Engineer: This site on NAD(+) diphosphatase mixes hydrophobic and aromatic side chains with acidic and basic ones, so a binder has to cover nonpolar surface without stranding charges. We have an 80-residue helical minibinder.

The target is MRYIYCPQCGKKLVERPAGDEGFVPYCEDCEKLWFDTFPSCSIVLAANEFDEIALLRQDYMSDRYTTFVSGYITPGENAEQTAVREVREEIGLEIDSLDYAGTYWFEKQGLLMHGFIARVKKQPLVLSSEVDWADWVPAEKVIETIFPDSPGNAAFAIYRKFMGEYFKGKNVL

The binder starts as GLSFNEQVYGFDEKSKKELNIFFPAFPKFYKKERKAFFARFRQLGEESGDEEEGFYQAYQELMAKFQEEHPEEYELMAKH

The two are predicted to dock like this:
């Protein structure tokens, strides 16, 4: 988000040179530069001991595609704290281990996604009111219903990392 | 959960349309090809010693086959 009015005093901003950043919105009254901002989010691939992944659908985004648990990072939390909180709040699970899986720019919404891979114990999913559907899905079937791959698709990128580095695949069961 | 921002700015009507483009052939194609895809993934990972690269390469082969069998849907998916 590029500021037009000073978020501190409300005065209309002017463009001011800021070194290699080029021109940046500047408040003449507050004597402050207002760099572009964007929300940050955590997105979590939660896998149980059977390599089933918690998939969910949220009708406000899609009535067709599934995704992983995700949510905005609020002030006062880091991305890991958000990941733990969102998994607990949205699907009622406690995380046994959490690995950082990279960052991904979500161009369509202007969001920075922090990817995680989590191990959890298999339990019945307890859904928040924001989750319209969720289930345990075998890891090899996930591609069937998640959003198709695209540049910056955080869910597909962390899924690829899970399948390459975490998927145990050798279990007969 | 999903934040207040998603209720206010997260998804406008244009964004929802783009996220909900239907690809009816791909789920059936994937169901048919899944076993072979994972066998190829394991083979390529063993050959290279890099399982994530093996997945990526196997997925590119899968999508090349999808393109041959369903070229119109592949092209729509590639724009998405």
């Amino acid at each position: 988000m590029r500021y037009i009015y000073c978020p501190q005093c409300g005065k209309k901003l002017v463009e001011r040179p800021a070194g290699d950043e080029g021109f940046v919105p500047y408040c003449e009254d507050c004597e402050k530069l207002w760099f572009d901002t964007f929300p940050s989010c955590s997105i979590v691939l939660a896998a149980n001991e059977f390599d089933e992944i918690a998939l969910l659908r949220q009708d406000y985004m899609s009535d067709r595609y599934t995704t992983f648990v995700s949510g905005y990072i609020t002030p006062g939390e880091n991305a890991e704290q958000t990941a733990v909180r969102e998994v607990r709040e949205e699907i009622g699970l406690e995380i046994d281990s959490l690995d950082y899986a990279g960052t991904y720019w979500f161009e369509k919404q202007g969001l920075l996604m922090h990817g995680f891979i989590a191990r959890v114990k298999k339990q019945p999913l307890v859904l928040s009111s924001e989750v319209d559907w969720a289930d345990w899905v075998p890891a090899e079937k996930v591609i069937e219903t998640i959003f198709p791959d695209s540049p910056g698709n955080a869910a597909f990128a962390i899924y690829r990392k899970f399948m390459g580095e975490y998927f145990k695949g050798k279990n007969v069961l | 959960g999903l934040s207040f921002n998603e209720q206010v700015y997260g998804f406008d009507e244009k964004s929802k349309k783009e996220l909900n483009i239907f690809f009816p052939a791909f789920p059936k194609f994937y169901k048919k090809e899944r076993k072979a895809f994972f066998a190829r993934f394991r083979q390529l990972g063993e050959e290279s010693g890099d399982e994530e690269e093996g997945f990526y390469q196997a997925y590119q082969e899968l999508m090349a086959k999808f393109q041959e069998e369903h070229p119109e849907e592949y092209e729509l998916m590639a724009k998405h």

Analyst: All structures and outcomes here are computed, and none is confirmed by experiment. Each step makes replacements in the binder and is compared with the template, the best design so far, which changes only when a step improves on it.

Engineer: What about E18Y/P27D/F38A? In the binder's second helix, E18 and P27 graze target K108 and E144, while F38 rests on target E140 and M163.

Analyst: It is predicted to be strongly deleterious, with no reliable pose. Alanine may leave a cavity, and aspartate may repel target E144, but their effects cannot be separated.

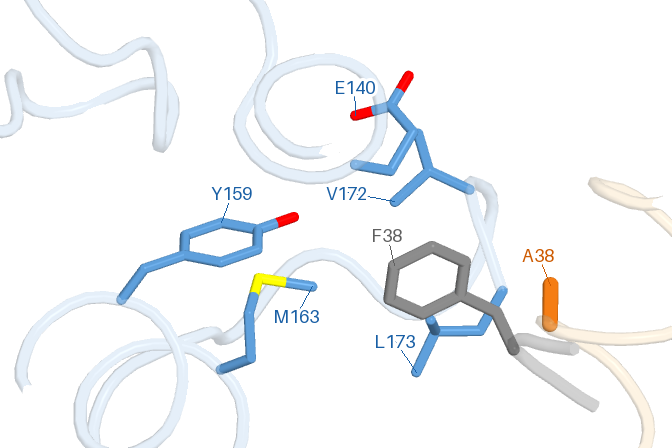
F38A near target E140, Y159 and M163, with the old side chain gray, the new one orange and target residues blue. These views use one predicted model apiece and draw its polar contacts as dashes; the text follows the consensus of the predictions, so the two can differ.

Engineer: And E6Y/L19Y/E52H? E6 brushes target Y60, L19 lies against target F147, and E52, in the third helix, forms a salt bridge with target R160.

Analyst: Computed binding drops sharply, and the binder has no settled placement. Losing the charge pair could matter, as could crowding at position 19.

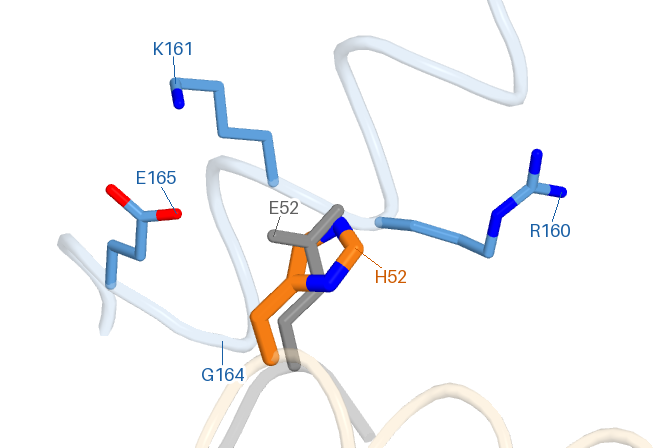
E52H beside target R160, K161 and E165.

Engineer: Consider N5F/F38N/F41A. N5 has no lasting contact, while F38 and F41 both cover target M163.

Analyst: This is expected to be a much weaker binder, without a dependable pose. Stripping both rings from the methionine plausibly removes hydrophobic burial, though N5F may contribute.

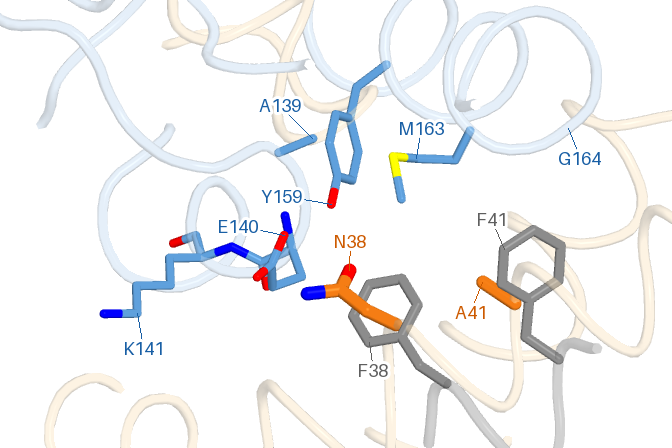
F38N/F41A, laid onto the earlier pose, near target E140, Y159 and M163.

Engineer: How does L2M/Y30T/E52F/F55L fare? L2 skims target E130, and Y30 hydrogen-bonds to the backbone of target E140. E52 pairs with target R160, and F55 sits against target Y159, R160 and M163.

Analyst: It is predicted to bind far worse, and no convincing complex emerges. Two aromatic side chains shrink and an acid disappears, so several causes are possible.

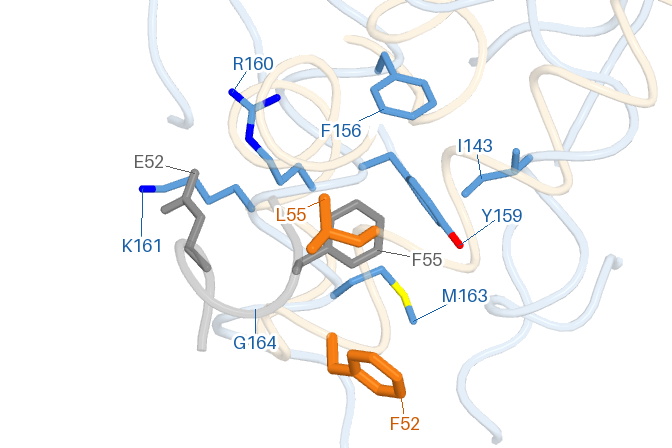
E52F/F55L, laid onto the earlier pose, near target Y159, R160 and M163.

Engineer: Take E6D/E18H/N20Q/F37Y. The glutamates make only glancing contacts, and F37 meets target I143. N20 hydrogen-bonds to target S62 and the surrounding loop backbone.

Analyst: The set is computed to be very unfavorable, leaving the pose undetermined. Hydrogen bonds need precise geometry, so the longer glutamine may overshoot, although it is not tested alone.

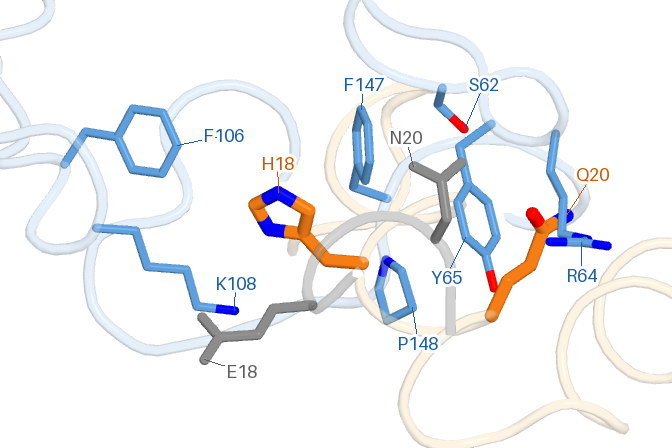
N20Q/E18H, laid onto the earlier pose, near target S62, R64 and K108.

Engineer: What does P24A do? This proline sits within the second helix and has no persistent target contact.

Analyst: Computed binding goes up greatly, and this becomes the template. Alanine only grazes target R64, but the pose shifts: binder F11 moves onto target Y65, F22 onto target P148, and F23 onto target R64. Proline lacks the backbone NH that helical hydrogen bonding needs, so the gain probably comes from a better helix shape.

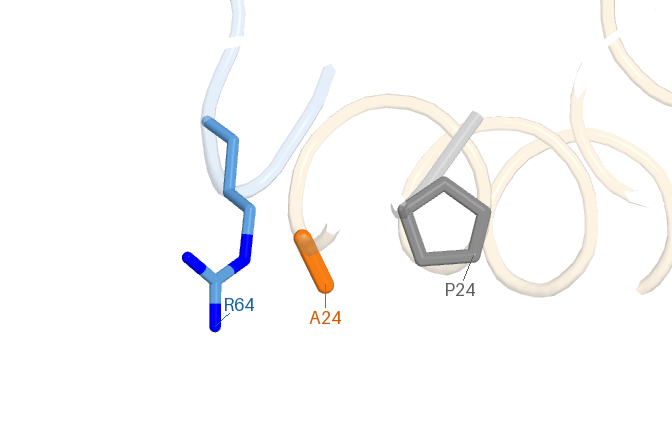
P24A next to target R64.

Engineer: And F38L? The ring now touches target E140, M163 and L173.

Analyst: That is predicted to be beneficial and is carried forward. Leucine keeps target E140 and reaches F167, while binder F37 settles against target I143. A smaller side chain that is still substantially hydrophobic may let the helix seat better. That would fit the earlier losses with alanine and asparagine, though both came with other replacements.

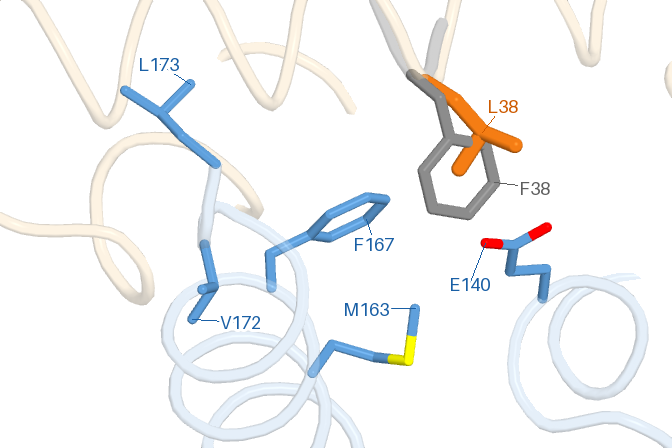
F38L among target E140, M163, F167 and L173.

Engineer: Does K14E matter? This second-helix lysine holds no stable contact with the target.

Analyst: It is predicted to be neutral, so the template stays. Glutamate finds no partner either, which presumably explains why reversing the charge does so little.

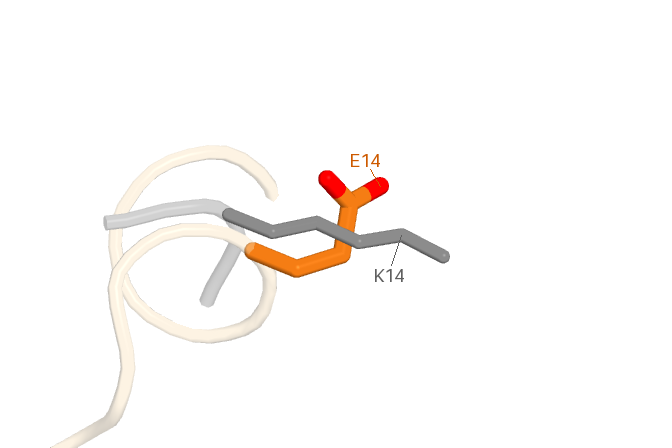
K14E, with no target residue close enough to draw.

Engineer: What about F55L by itself? The ring lies against target F156, Y159, R160 and M163.

Analyst: Computed binding falls steeply, and no trustworthy pose remains. Leucine is hydrophobic too, but apparently cannot replace a broad, flat ring in this aromatic patch. It might also suffice to explain the loss in the earlier group containing it.

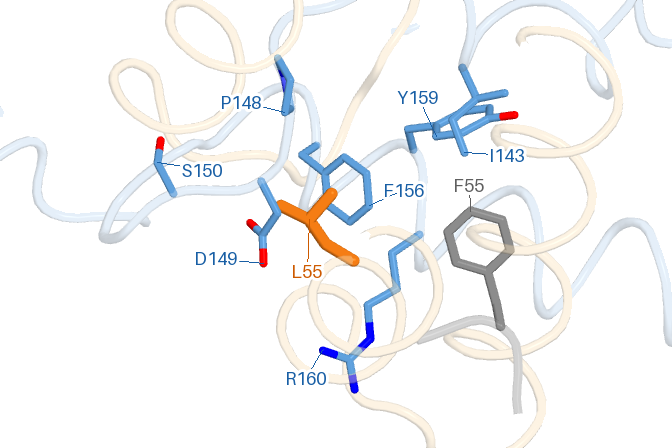
F55L, laid onto the earlier pose, near target F156, Y159 and R160.

Engineer: Consider L2Q/F4L/Y9A, at the binder's N-terminal end. L2 contacts target Y60 and E130, F4 nestles among target C41, S70, G71, Y72 and M113, and Y9 meets target F106.

Analyst: Computed binding is about unchanged, and the set is not kept. Q2 makes only light contacts and A9 loses its partner, but L4 occupies much the same pocket and hydrogen-bonds to target S70. That pocket seems to accept an aliphatic side chain, though gains and losses may cancel.

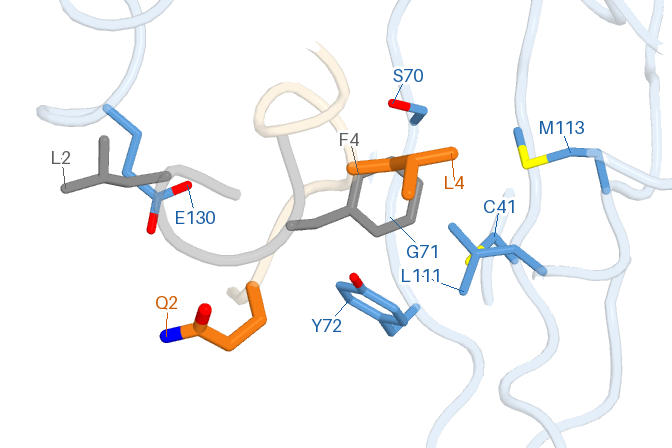
F4L/L2Q near target C41, S70, Y72, M113 and E130.

Engineer: And F23Q/E53Y/Y56Q? F23 spans target R64, Y65 and T145 through F147. E53 pairs with target R160, and Y56 touches target D149, F156 and R160.

Analyst: Together they are predicted to be neutral, leaving the template as it is. Positions 53 and 56 largely disengage, while Q23 keeps target R64 and Y65 and hydrogen-bonds to the backbone of target E144. New contacts from binder F11 and L19 may compensate.

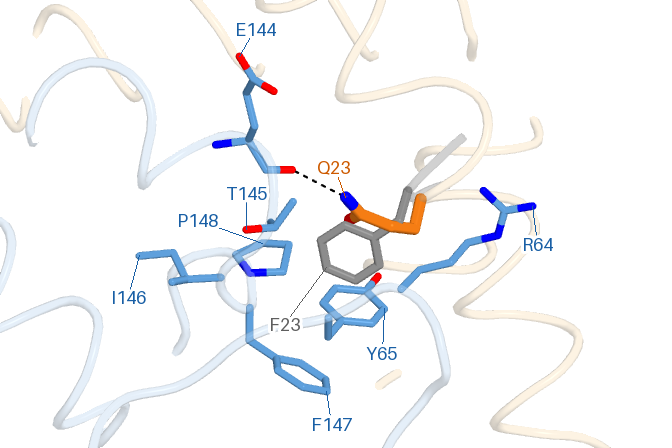
F23Q near target R64, Y65, E144 and F147.

Engineer: How about N5L/V8I/E51W? N5 now hydrogen-bonds to target Q58 and S70, V8 lies against target F106 and L111, and E51 meets target G164 and K168.

Analyst: The variant is expected to be a far weaker binder, with no credible placement. Leucine cannot make asparagine's side-chain hydrogen bonds, and either of the other, larger residues might crowd the interface.

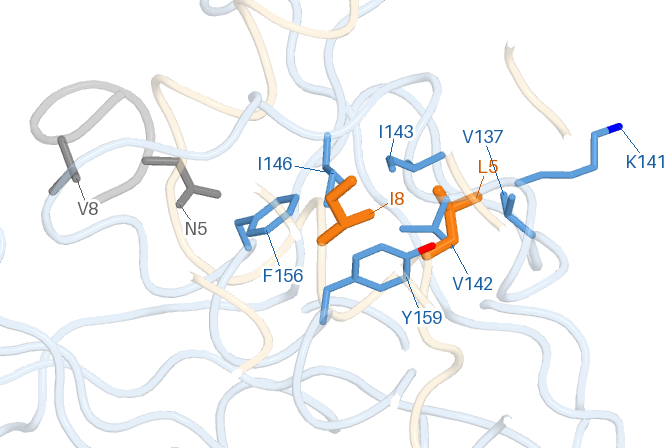
N5L/V8I, laid onto the earlier pose, with target I143, F156 and Y159 among the residues drawn.

Engineer: What happens with F22Y? The phenylalanine rests on target P148.

Analyst: It is predicted to bind about as well and is not adopted. Tyrosine keeps the same contact, suggesting that either ring suits the proline and the hydroxyl adds little.

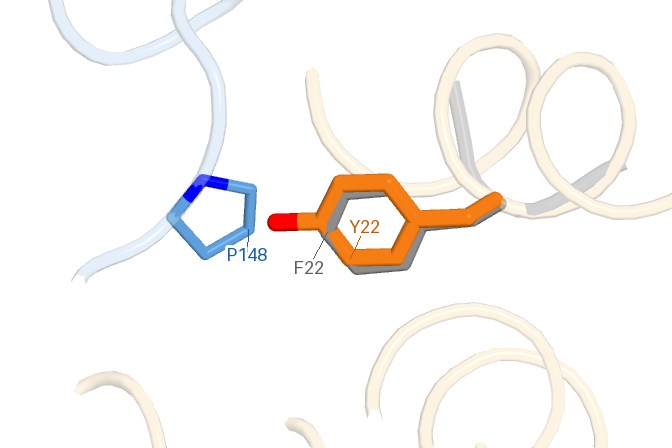
F22Y against target P148.

Engineer: And F26D, where the second helix leans on target E144?

Analyst: It is predicted to be severely deleterious, and a defined pose is lost. Aspartate removes the ring's packing surface and would put an acid beside an acid. Either could account for the loss.

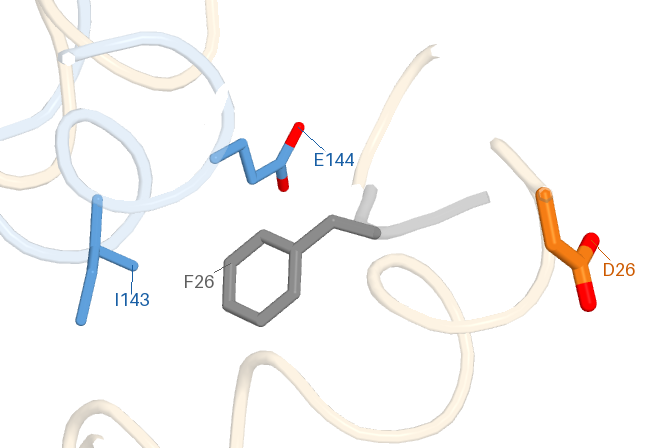
F26D, laid onto the earlier pose, beside target I143 and E144.

Engineer: Take L2K/F22Y/P27K/K31E. L2 touches target Y60 and E130, F22 covers target P148, P27 meets target E144, and K31 has no steady partner.

Analyst: The combination is computed to be favorable and becomes the template. K27 forms a salt bridge with target E144, despite lying near target K141. Y22 stays on the proline, while K2 and E31 have no lasting contacts. Replacing another helical proline with a complementary charge is a plausible cause, but P27K is not isolated.

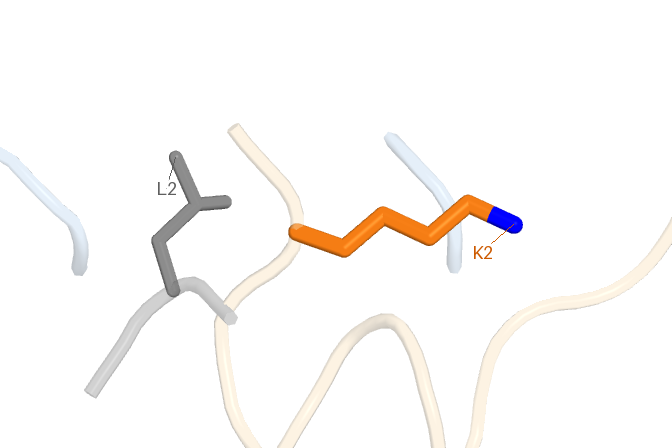
L2K, with the old binder laid onto the new pose and no target residue close enough to draw.

Engineer: What of E6R/Y22F/R34Q? E6 lies on target Y60 and hydrogen-bonds to it through the backbone, Y22 covers target P148, and R34 just reaches target E140.

Analyst: Computed binding hardly moves, so the template stands. R6 and F22 preserve the old contacts, which may be why. Q34 hydrogen-bonds to target K141, with no evident net benefit.

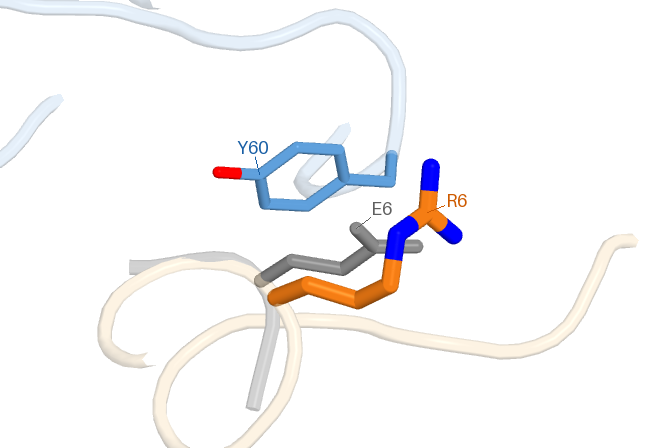
E6R beside target Y60.

Engineer: And K14E/K16Y/E51Y? K14 has no partner, K16 runs along the target loop from D59 to S62, and E51 touches target G164.

Analyst: This is predicted to bind better, and all three enter the template. Y16 lies against target D59, M61, S62 and Y65, and Y51 covers target G164 and K170. E14 still touches nothing and was neutral alone, so added packing by one or both tyrosines is the likelier reason.

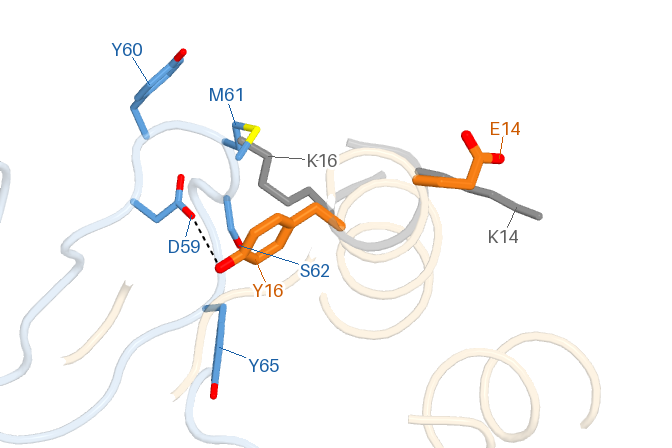
K16Y/K14E near target D59, M61, S62 and Y65.

Engineer: What about E6R alone? E6 now contacts target Q58 and D59, bringing like charges together.

Analyst: It is predicted to be neutral and is not retained. Arginine forms a salt bridge with target D59 and touches Y60. The contacts do not explain why this better charge match brings no gain.

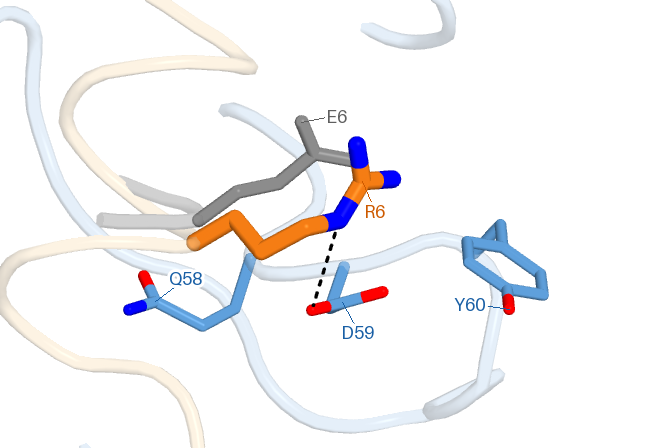
E6R near target Q58, D59 and Y60.

Engineer: Which design comes out best overall?

Analyst: The template carrying L2K/K14E/K16Y/F22Y/P24A/P27K/K31E/F38L/E51Y. It has a confident modelled interface and is expected to be a much stronger binder than the start.

Its sequence is GKSFNEQVYGFDEESYKELNIYFAAFKKFYEKERKAFLARFRQLGEESGDYEEGFYQAYQELMAKFQEEHPEEYELMAKH

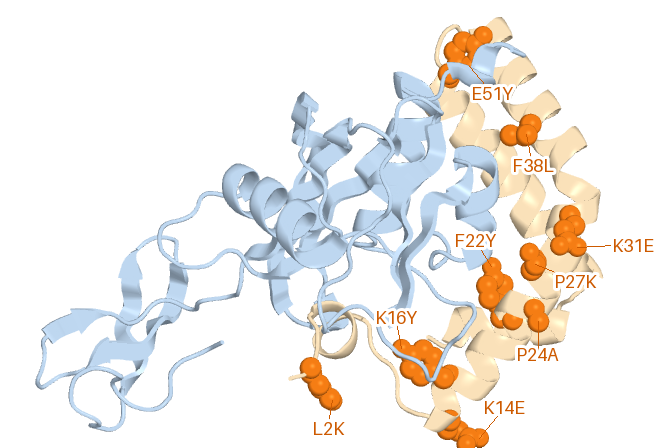
The whole final complex, with the target pale blue, the binder pale orange and side chains that differ from the start as orange spheres.

Engineer: So what does this target want from a binder?

Analyst: The predictions favor phenylalanine at binder position 55, against target Y159, R160 and M163, and at 26, against target I143 and E144. They also favor alanine over proline at 24 and leucine over phenylalanine at 38. Single replacements support each of these.

With evidence only from grouped replacements, they favor tyrosines at 16 and 51, lysine at 27 facing target E144, and keeping N5, N20, Y30, F41 and the E52 salt bridge to target R160. Position 22 accepts phenylalanine or tyrosine, position 4 appears to accept leucine, and charge matters little at 6 and 14.

The predictions argue against shrinking F55 to leucine, placing aspartate at 26 and, more tentatively, putting small or polar side chains at 38.